The starting design was an 81-residue minibinder that laid four strands against a helical face of its target, a DUF4180 domain-containing protein from Kiritimatiellales.

Target sequence: MGYQLEFENCGSYLYARLSGKDSFAASLSYWNKIADQIKQTKHDRLLVHENLIGELTEAEMYDLVVDLQDSGLIDVRIAFFDENPADESLNNLGQLVANHRGGDICIFKSLSTARRWIEQVHE

Starting design: MPENPTLEDAVEALKKDREEIISFLRKGGEGLFEYFLPDGDTIALFVMGGIVSVIVFLENHRPKNKAFRVSVKELIRLLEE

Modelled complex:
């Protein structure tokens, strides 16, 4: 796969950074690796930071989210930041599909707002 | 759904719920509506900026899922036929 995935344990949350090339196969691969890392570190909060080139189709995004619904990420609060603003509509679709199926994902327009949100203590 | 669905196939399946769908669209609704079919397939409507992405998710024929793009106005017209 043409991507790099890096993790940082930030205490209350896991930070995952992606760079390189995206595709449906790449997305399935790195989301499963993130799910495995969450299982290992036992975090219930995740900040995903994407800087990828390439895009999925809408059908692929829908398929991706459905394929990942049993990955264990449904119980994880996810803050998501994508450096590429052109991905906004496709990312919104993915968020909506995931949240309709019980996920807890929120998309942010900056890393700082995403970090503040994922650090918050909530009810 | 057929294994190689057309937009017309998806619209026909949506007609059972056309009053709800048309009401949502006419109110300027945006976001996602998912229609779960008895055979396990799904039609999802992703509405943004006056455009509807009609996504046909075939439970047993992945990755042959398809998406069609139509305007909100055109989808309302097709549902009313």

In the middle of the interface, binder Leu32, Ala44, Phe46, Ile55 and Phe57 covered a largely nonpolar surface that included target Tyr62, Val66, Leu93, Leu96 and Val97. Binder Glu34 reached target Tyr62 and Arg101, while binder Ser53, Arg62 and Arg69 met an acidic stretch formed by target Glu58, Asp63 and Asp67.

Every structure and outcome here reflects a computational prediction of the interface, and none was measured in a laboratory. Each variant was made from and compared with the template, meaning the best design up to that point. All replacements were in the binder.

## Variant 1: positions 42 and 48

The second strand received valine in place of Thr42 and glutamate in place of Met48. The old residues had only grazed target Tyr62 and Asn92, respectively. Predicted affinity rose, and this became the template. Glu48 lay against target Ser89 and hydrogen-bonded to it, while Val42 brushed target Tyr62 and Arg101. The new bond may have helped, though neither replacement was tested alone.

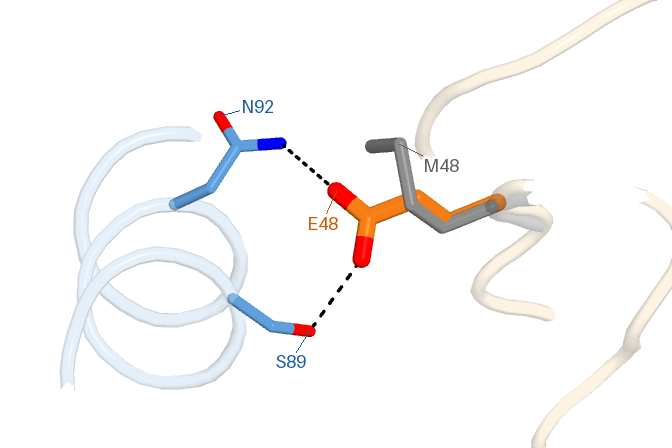
Glutamate in place of Met48 near target Ser89 and Asn92, with the old side chain gray, the new one orange and target residues blue. In every panel, a dashed line is a polar contact in that particular model; a bond that most other predictions lack is treated as absent in the text.

## Variant 2: positions 32 and 67

This variant put glutamine in place of Leu32, which had rested on target Leu96, Val97 and His100, and glutamate in place of Ala67, which had skimmed target Glu58 and Ala59. Predicted affinity fell sharply. No reliable pose emerged. A polar amide on a nonpolar patch, or a new acid beside target Glu58, could have been responsible.

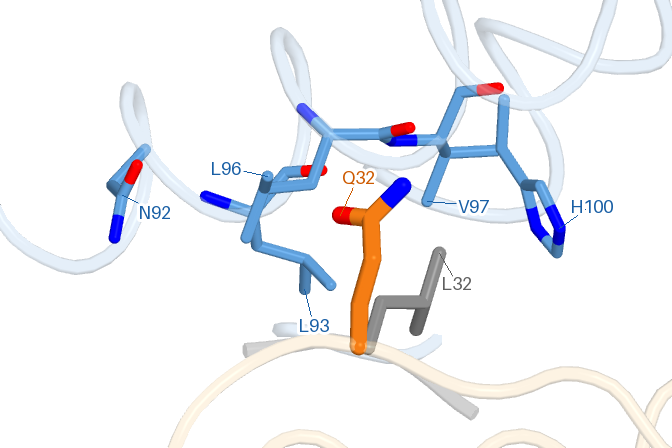
Glutamine in place of Leu32, overlaid on the template's pose beside target Leu96, Val97 and His100.

## Variant 3: positions 34 and 62

Leucine went in place of Glu34 on the first strand, and proline in place of Arg62 in a loop. Glu34 had hydrogen-bonded to target Tyr62 and His100 and formed a salt bridge with target Arg101; Arg62 had paired with target Asp67. The variant was far inferior by the score and could not be placed with confidence. Losing either charge pair might explain this.

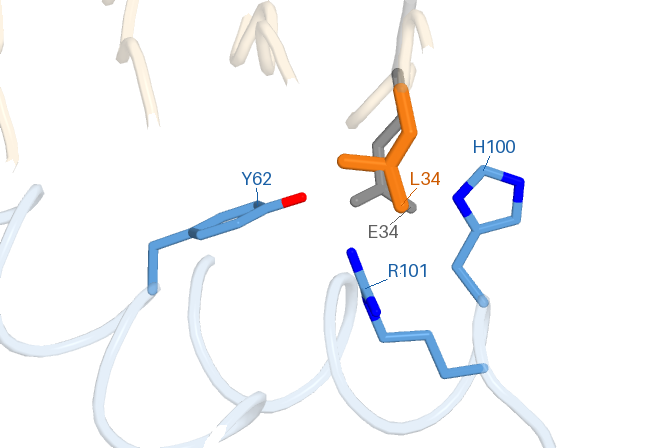
Leucine in place of Glu34, superimposed on the template's pose with target Tyr62, His100 and Arg101.

## Variant 4: position 30

The sole replacement was isoleucine in place of Glu30, a loop residue without a lasting target contact. Predicted affinity increased, and Ile30 was carried forward. It lightly touched target Asn92 and Leu96, suggesting that a nonpolar side chain suited the rim of the leucine patch better than an acid did.

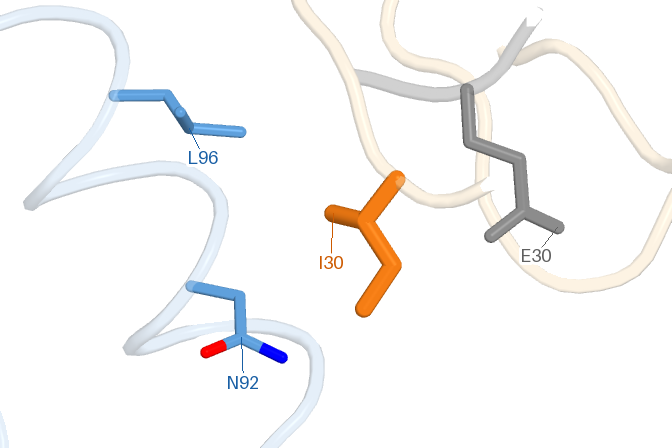
Isoleucine in place of Glu30 beside target Asn92 and Leu96.

## Variant 5: positions 34, 36 and 66

Valine in place of Glu34 came with aspartate in place of Phe36 and arginine in place of Lys66. Glu34 had engaged target Tyr62, His100 and Arg101, while Phe36 had grazed target Arg101 and Lys66 target Ala59. Predicted affinity decreased greatly. Val34 kept only target His100, the other new residues made no stable contact, and binder Ile55 came off target Tyr62. Loss of the glutamate's polar network was a likely contributor.

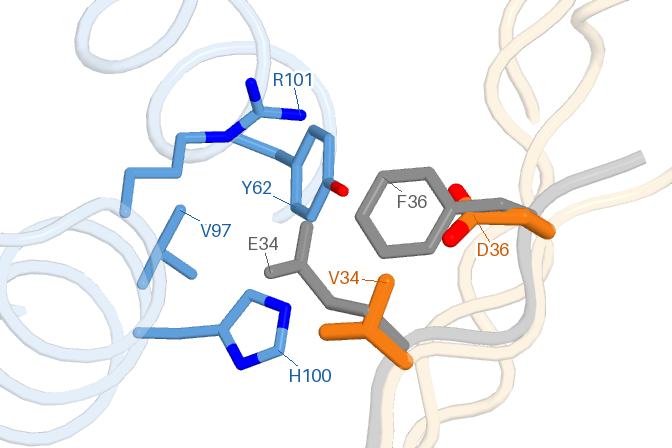
Valine in place of Glu34 and aspartate in place of Phe36, with target Tyr62, His100 and Arg101.

## Variant 6: positions 31, 57 and 63

This variant combined serine in place of Gly31, tyrosine in place of Phe57 and glutamate in place of Pro63. Gly31 had brushed target Leu96, Phe57 on the third strand had covered target Tyr62, Asp63 and Val66, and Pro63 had no regular partner. It was superior by the score, and all three replacements entered the template. Tyr57 lay on target Tyr62 and Val66, and the other positions gained nothing, so the contacts did not explain the improvement.

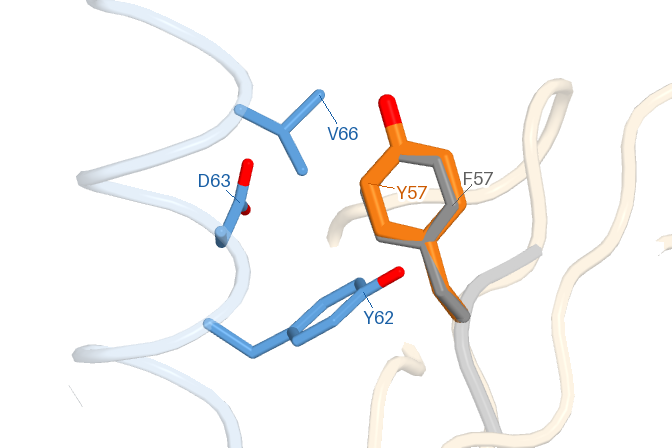
Tyrosine in place of Phe57 near target Tyr62, Asp63 and Val66.

## Variant 7: positions 36, 62 and 66

Histidine stood in place of Phe36, serine in place of Arg62 and proline in place of Lys66. Arg62 had formed salt bridges with target Asp63 and Asp67; the others had just reached target Arg101 and Ala59. Predicted affinity fell. His36 still grazed target Arg101, but Ser62 and Pro66 made no lasting contact, and binder Asn65 gained a hydrogen bond to target Asp63. The lost salt bridges, or a proline within the fourth strand, may have outweighed that gain.

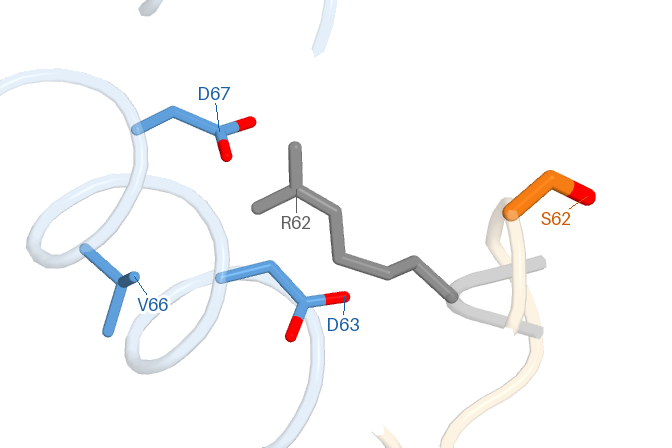
Serine in place of Arg62 near target Asp63, Val66 and Asp67.

## Variant 8: positions 57 and 66

Tryptophan was tried in place of Tyr57, which had lain on target Tyr62 and Val66, with glutamate in place of Lys66, which had skimmed target Ala59. Predicted affinity was essentially unchanged, and the template stayed. Trp57 kept both partners and added packing and a hydrogen bond to target Asp63, while Glu66 still brushed target Ala59. Position 57 appeared to have room for a larger aromatic ring.

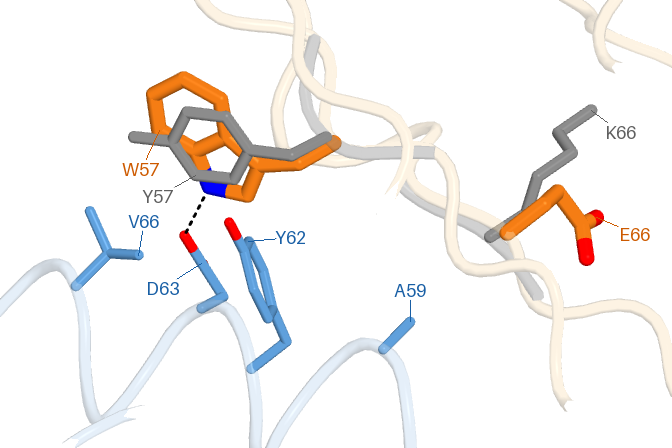
Tryptophan in place of Tyr57 and glutamate in place of Lys66, with target Ala59, Tyr62, Asp63 and Val66.

## Variant 9: positions 34 and 46

Arginine was introduced in place of both Glu34, the partner of target Tyr62, His100 and Arg101, and Phe46, which had covered target Asn92, Leu93 and Leu96. Predicted affinity fell steeply, leaving no dependable pose. Both replacements plausibly hurt, since one set a positive charge near target Arg101 and the other set one against leucines.

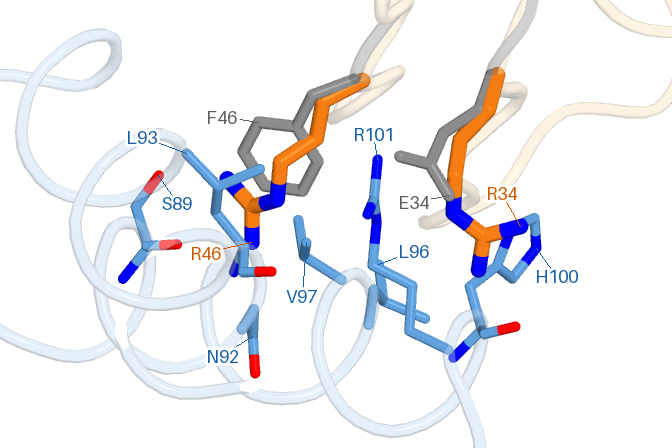
Arginine in place of Glu34 and Phe46, overlaid on the template's pose with target Leu93, Leu96, His100 and Arg101.

## Variant 10: position 32

Asparagine alone went in place of Leu32, the first-strand residue seated on target Leu96, Val97 and His100. The result was far inferior by the score. Asn32 held only target Leu96, although binder Ile55 picked up target Ala59. The small polar side chain probably could not supply the nonpolar cover that leucine had given.

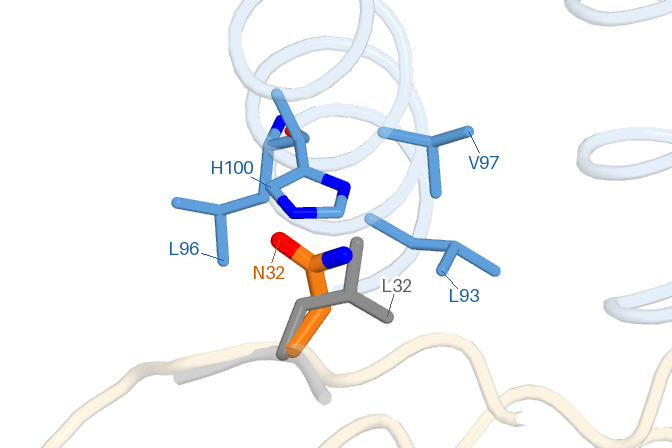
Asparagine in place of Leu32 among target Leu93, Leu96, Val97 and His100.

## Variant 11: position 61

This variant had asparagine in place of His61, a loop residue with no persistent target contact. Predicted affinity held about level, and the replacement was not kept. Asn61 also found no partner, consistent with a position outside the interface. Binder Asn65 gained a hydrogen bond to target Asp63 without evident benefit.

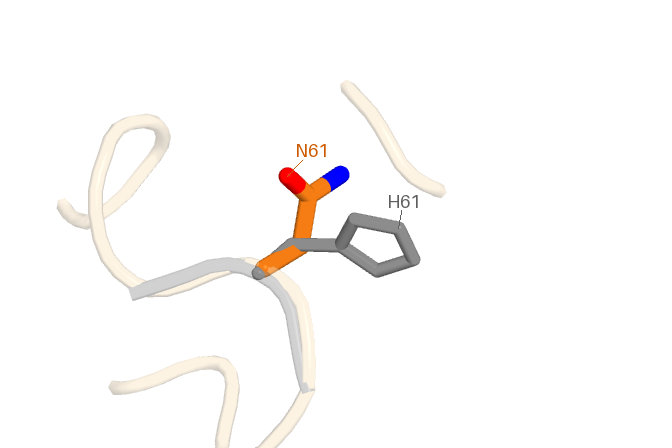
Asparagine in place of His61, with no target residue near enough to draw.

## Variant 12: position 46

Tyrosine was placed on the second strand in place of Phe46, whose ring had met target Asn92, Leu93 and Leu96. The two designs were comparable by the score, so Phe46 remained. Tyr46 kept both leucines and hydrogen-bonded to the backbone of target Ser89, but binder Glu48 lost its bond to target Asn92. Gain and loss may have cancelled.

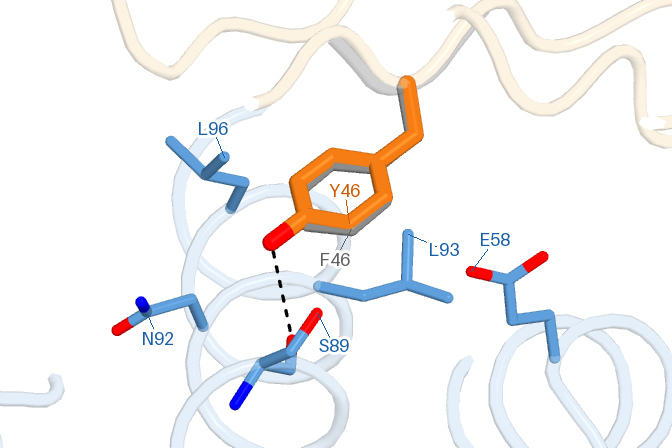
Tyrosine in place of Phe46 near target Ser89, Asn92, Leu93 and Leu96.

## Variant 13: positions 42, 62 and 66

Leucine in place of Val42 accompanied tryptophan in place of both Arg62 and Lys66. Arg62 had paired with target Asp63 and Asp67, while Val42 had lightly touched target Tyr62 and Arg101, and Lys66 target Ala59. A large decrease in predicted affinity followed, and the binder's placement became uncertain. Lost charge pairing or added bulk could each account for it.

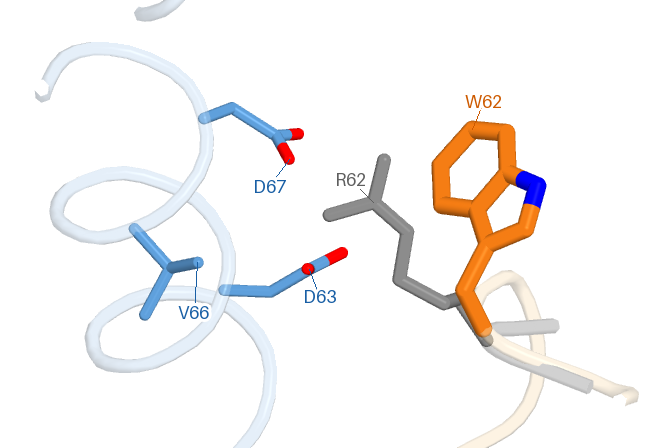
Tryptophan in place of Arg62 beside target Asp63, Val66 and Asp67.

## Variant 14: positions 32 and 48

Here arginine stood in place of Leu32, which had rested on target Leu96, Val97 and His100, and glutamine in place of Glu48, which had hydrogen-bonded to target Ser89 and Asn92. Predicted affinity fell a long way, with no trustworthy pose. A charge on the nonpolar patch seemed the likelier cause, given variant 10, but the share due to Gln48 was unknown.

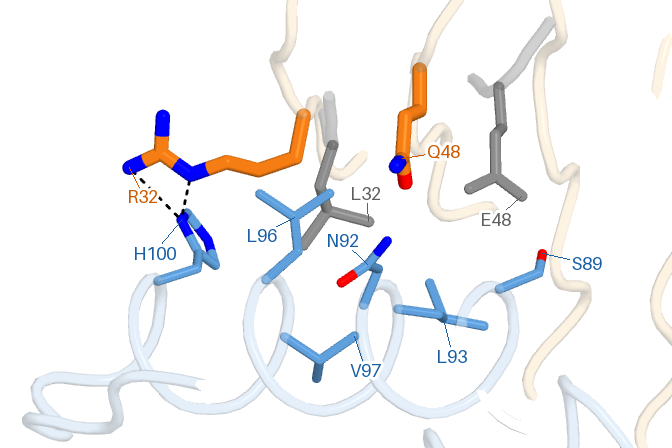
Arginine in place of Leu32 and glutamine in place of Glu48, with target Ser89, Asn92, Leu96, Val97 and His100.

## Variant 15: position 34

Leucine in place of Glu34 was now tested alone, at the site facing target Tyr62, His100 and Arg101. Predicted affinity decreased sharply, and no reliable pose was found. This replacement was therefore damaging even without the proline of variant 3, presumably because leucine, though similar in size, offers neither side-chain hydrogen bonds nor charge.

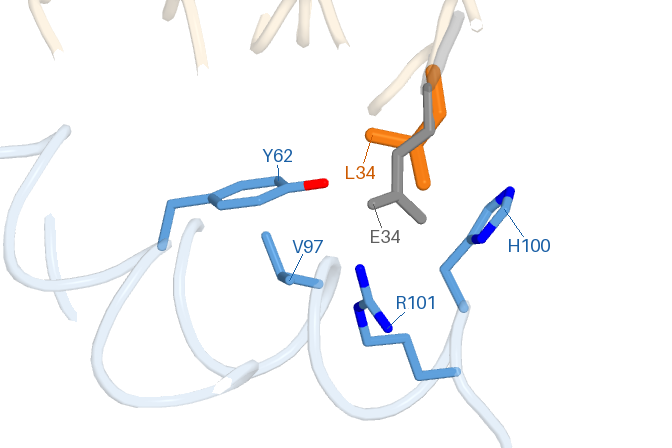
Leucine in place of Glu34 near target Tyr62, Val97, His100 and Arg101.

## Variant 16: positions 34 and 42

This variant paired tyrosine in place of Glu34 with leucine in place of Val42. Glu34 had bonded to target Tyr62, His100 and Arg101, and Val42 had grazed the same tyrosine and arginine. It proved far inferior by the score, with its pose unresolved. A bulky neutral ring probably could not stand in for the carboxylate, although Leu42 may also have contributed.

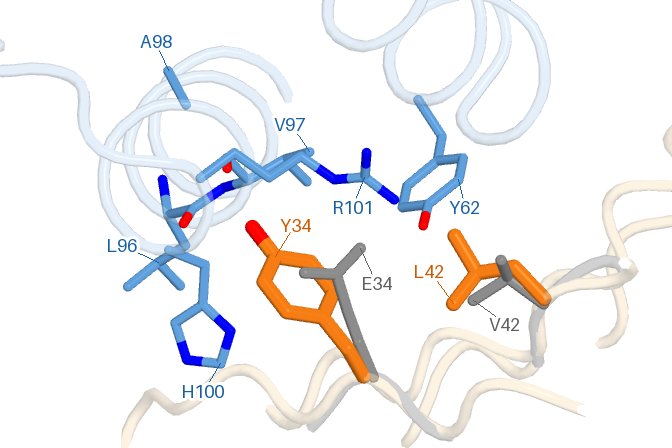
Tyrosine in place of Glu34 and leucine in place of Val42, laid over the template's pose with target Tyr62, His100 and Arg101.

## Variant 17: positions 30, 34 and 53

The replacements were tyrosine in place of Ile30, aspartate in place of Glu34 and histidine in place of Ser53. Ile30 had leaned on target Asn92, Glu34 had linked target Tyr62, His100 and Arg101, and Ser53 had hydrogen-bonded to target Glu58. Predicted affinity fell heavily. Tyr30 and His53 kept those partners, but Asp34 bonded only to target Tyr62, and binder Phe46 and Glu48 lost their hold on target Asn92. Aspartate may have been too short despite its matching charge, though its effect was not isolated.

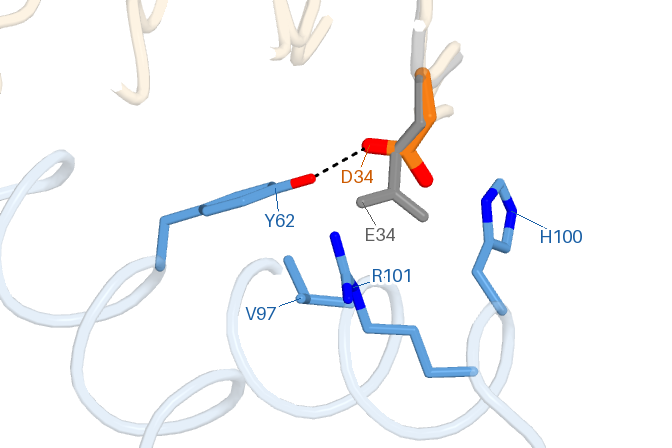
Aspartate in place of Glu34 near target Tyr62, His100 and Arg101.

## Variant 18: position 33

Histidine went in place of Phe33, a first-strand residue lacking any stable target contact. Predicted affinity scarcely moved, and the template was retained. His33 had no steady partner either. Side chains alternate faces along a strand, so this one probably pointed away from the surface used by binder Leu32 and Glu34.

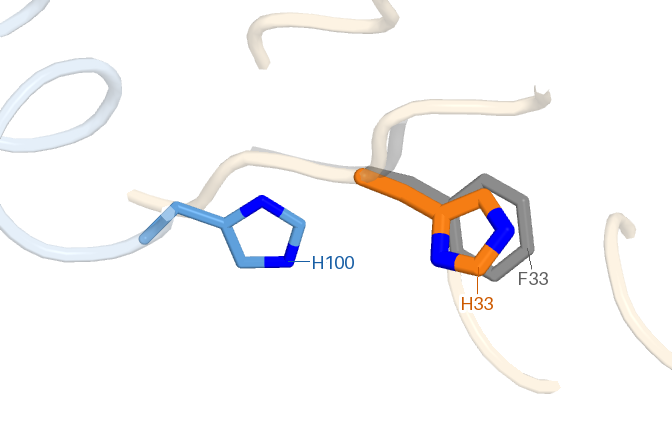
Histidine in place of Phe33, with target His100.

## Variant 19: positions 32 and 36

Methionine in place of Leu32 was combined with isoleucine in place of Phe36. Leu32 had sat on target Leu96, Val97 and His100, and Phe36 had brushed target Arg101. Predicted affinity decreased greatly. Met32 kept the same partners and Ile36 lost only a marginal touch, so the contacts did not account for the size of the fall or single out either replacement.

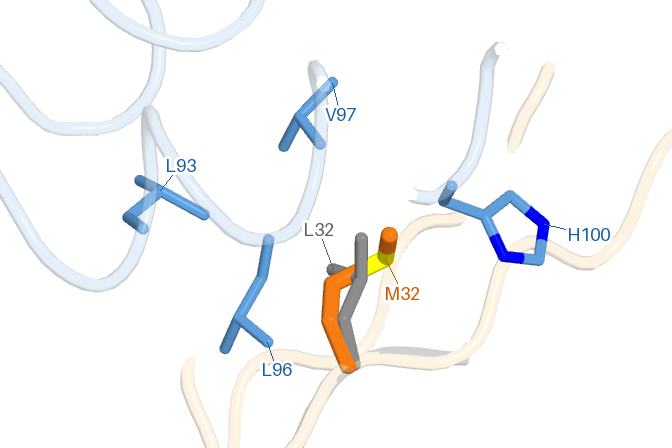
Methionine in place of Leu32 among target Leu93, Leu96, Val97 and His100.

## The resulting design and the target's preferences

The best design overall was variant 6, far superior to the start by the score and with a confidently predicted interface. It carried the replacements Ile30, Ser31, Val42, Glu48, Tyr57 and Glu63.

Final design: MPENPTLEDAVEALKKDREEIISFLRKGGISLFEYFLPDGDVIALFVEGGIVSVIVYLENHREKNKAFRVSVKELIRLLEE

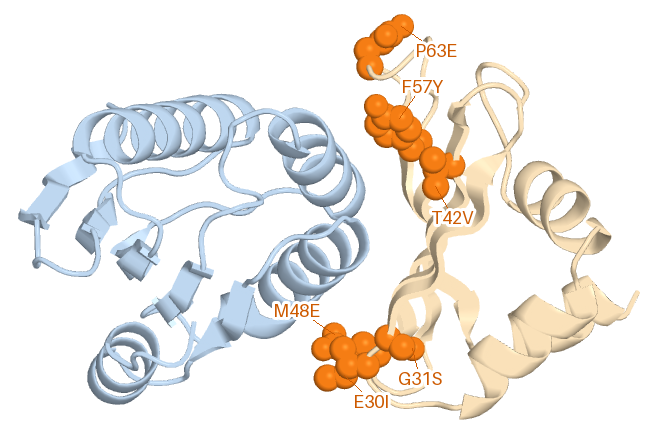
The whole final complex, with the target pale blue, the binder pale orange and side chains that differ from the start as orange spheres.

The predictions most clearly favored two binder residues: leucine at 32 against target Leu96, Val97 and His100, and glutamate at 34 reaching target Tyr62, His100 and Arg101. Every variant that altered either fared far worse, including a single replacement at each. Aromatic rings suited binder position 46, over target Leu93 and Leu96, and position 57, over target Tyr62 and Val66, with some latitude in ring type. Binder Ala44 and Ile55 completed this core but were never varied.

Around the core, the predictions favored isoleucine at binder position 30. On the weaker evidence of combined replacements, they also favored glutamate at 48 for target Ser89 and Asn92, and arginine at 62 for target Asp63 and Asp67. Binder Ser53 and Arg69 supplied polar partners for target Glu58, while positions 33 and 61 tolerated the one change tried at each. The predictions argued against polar or charged residues at 32, against neutral, positive or shorter ones at 34 and, more tentatively, against giving up binder Arg62 or Phe36 or enlarging Val42.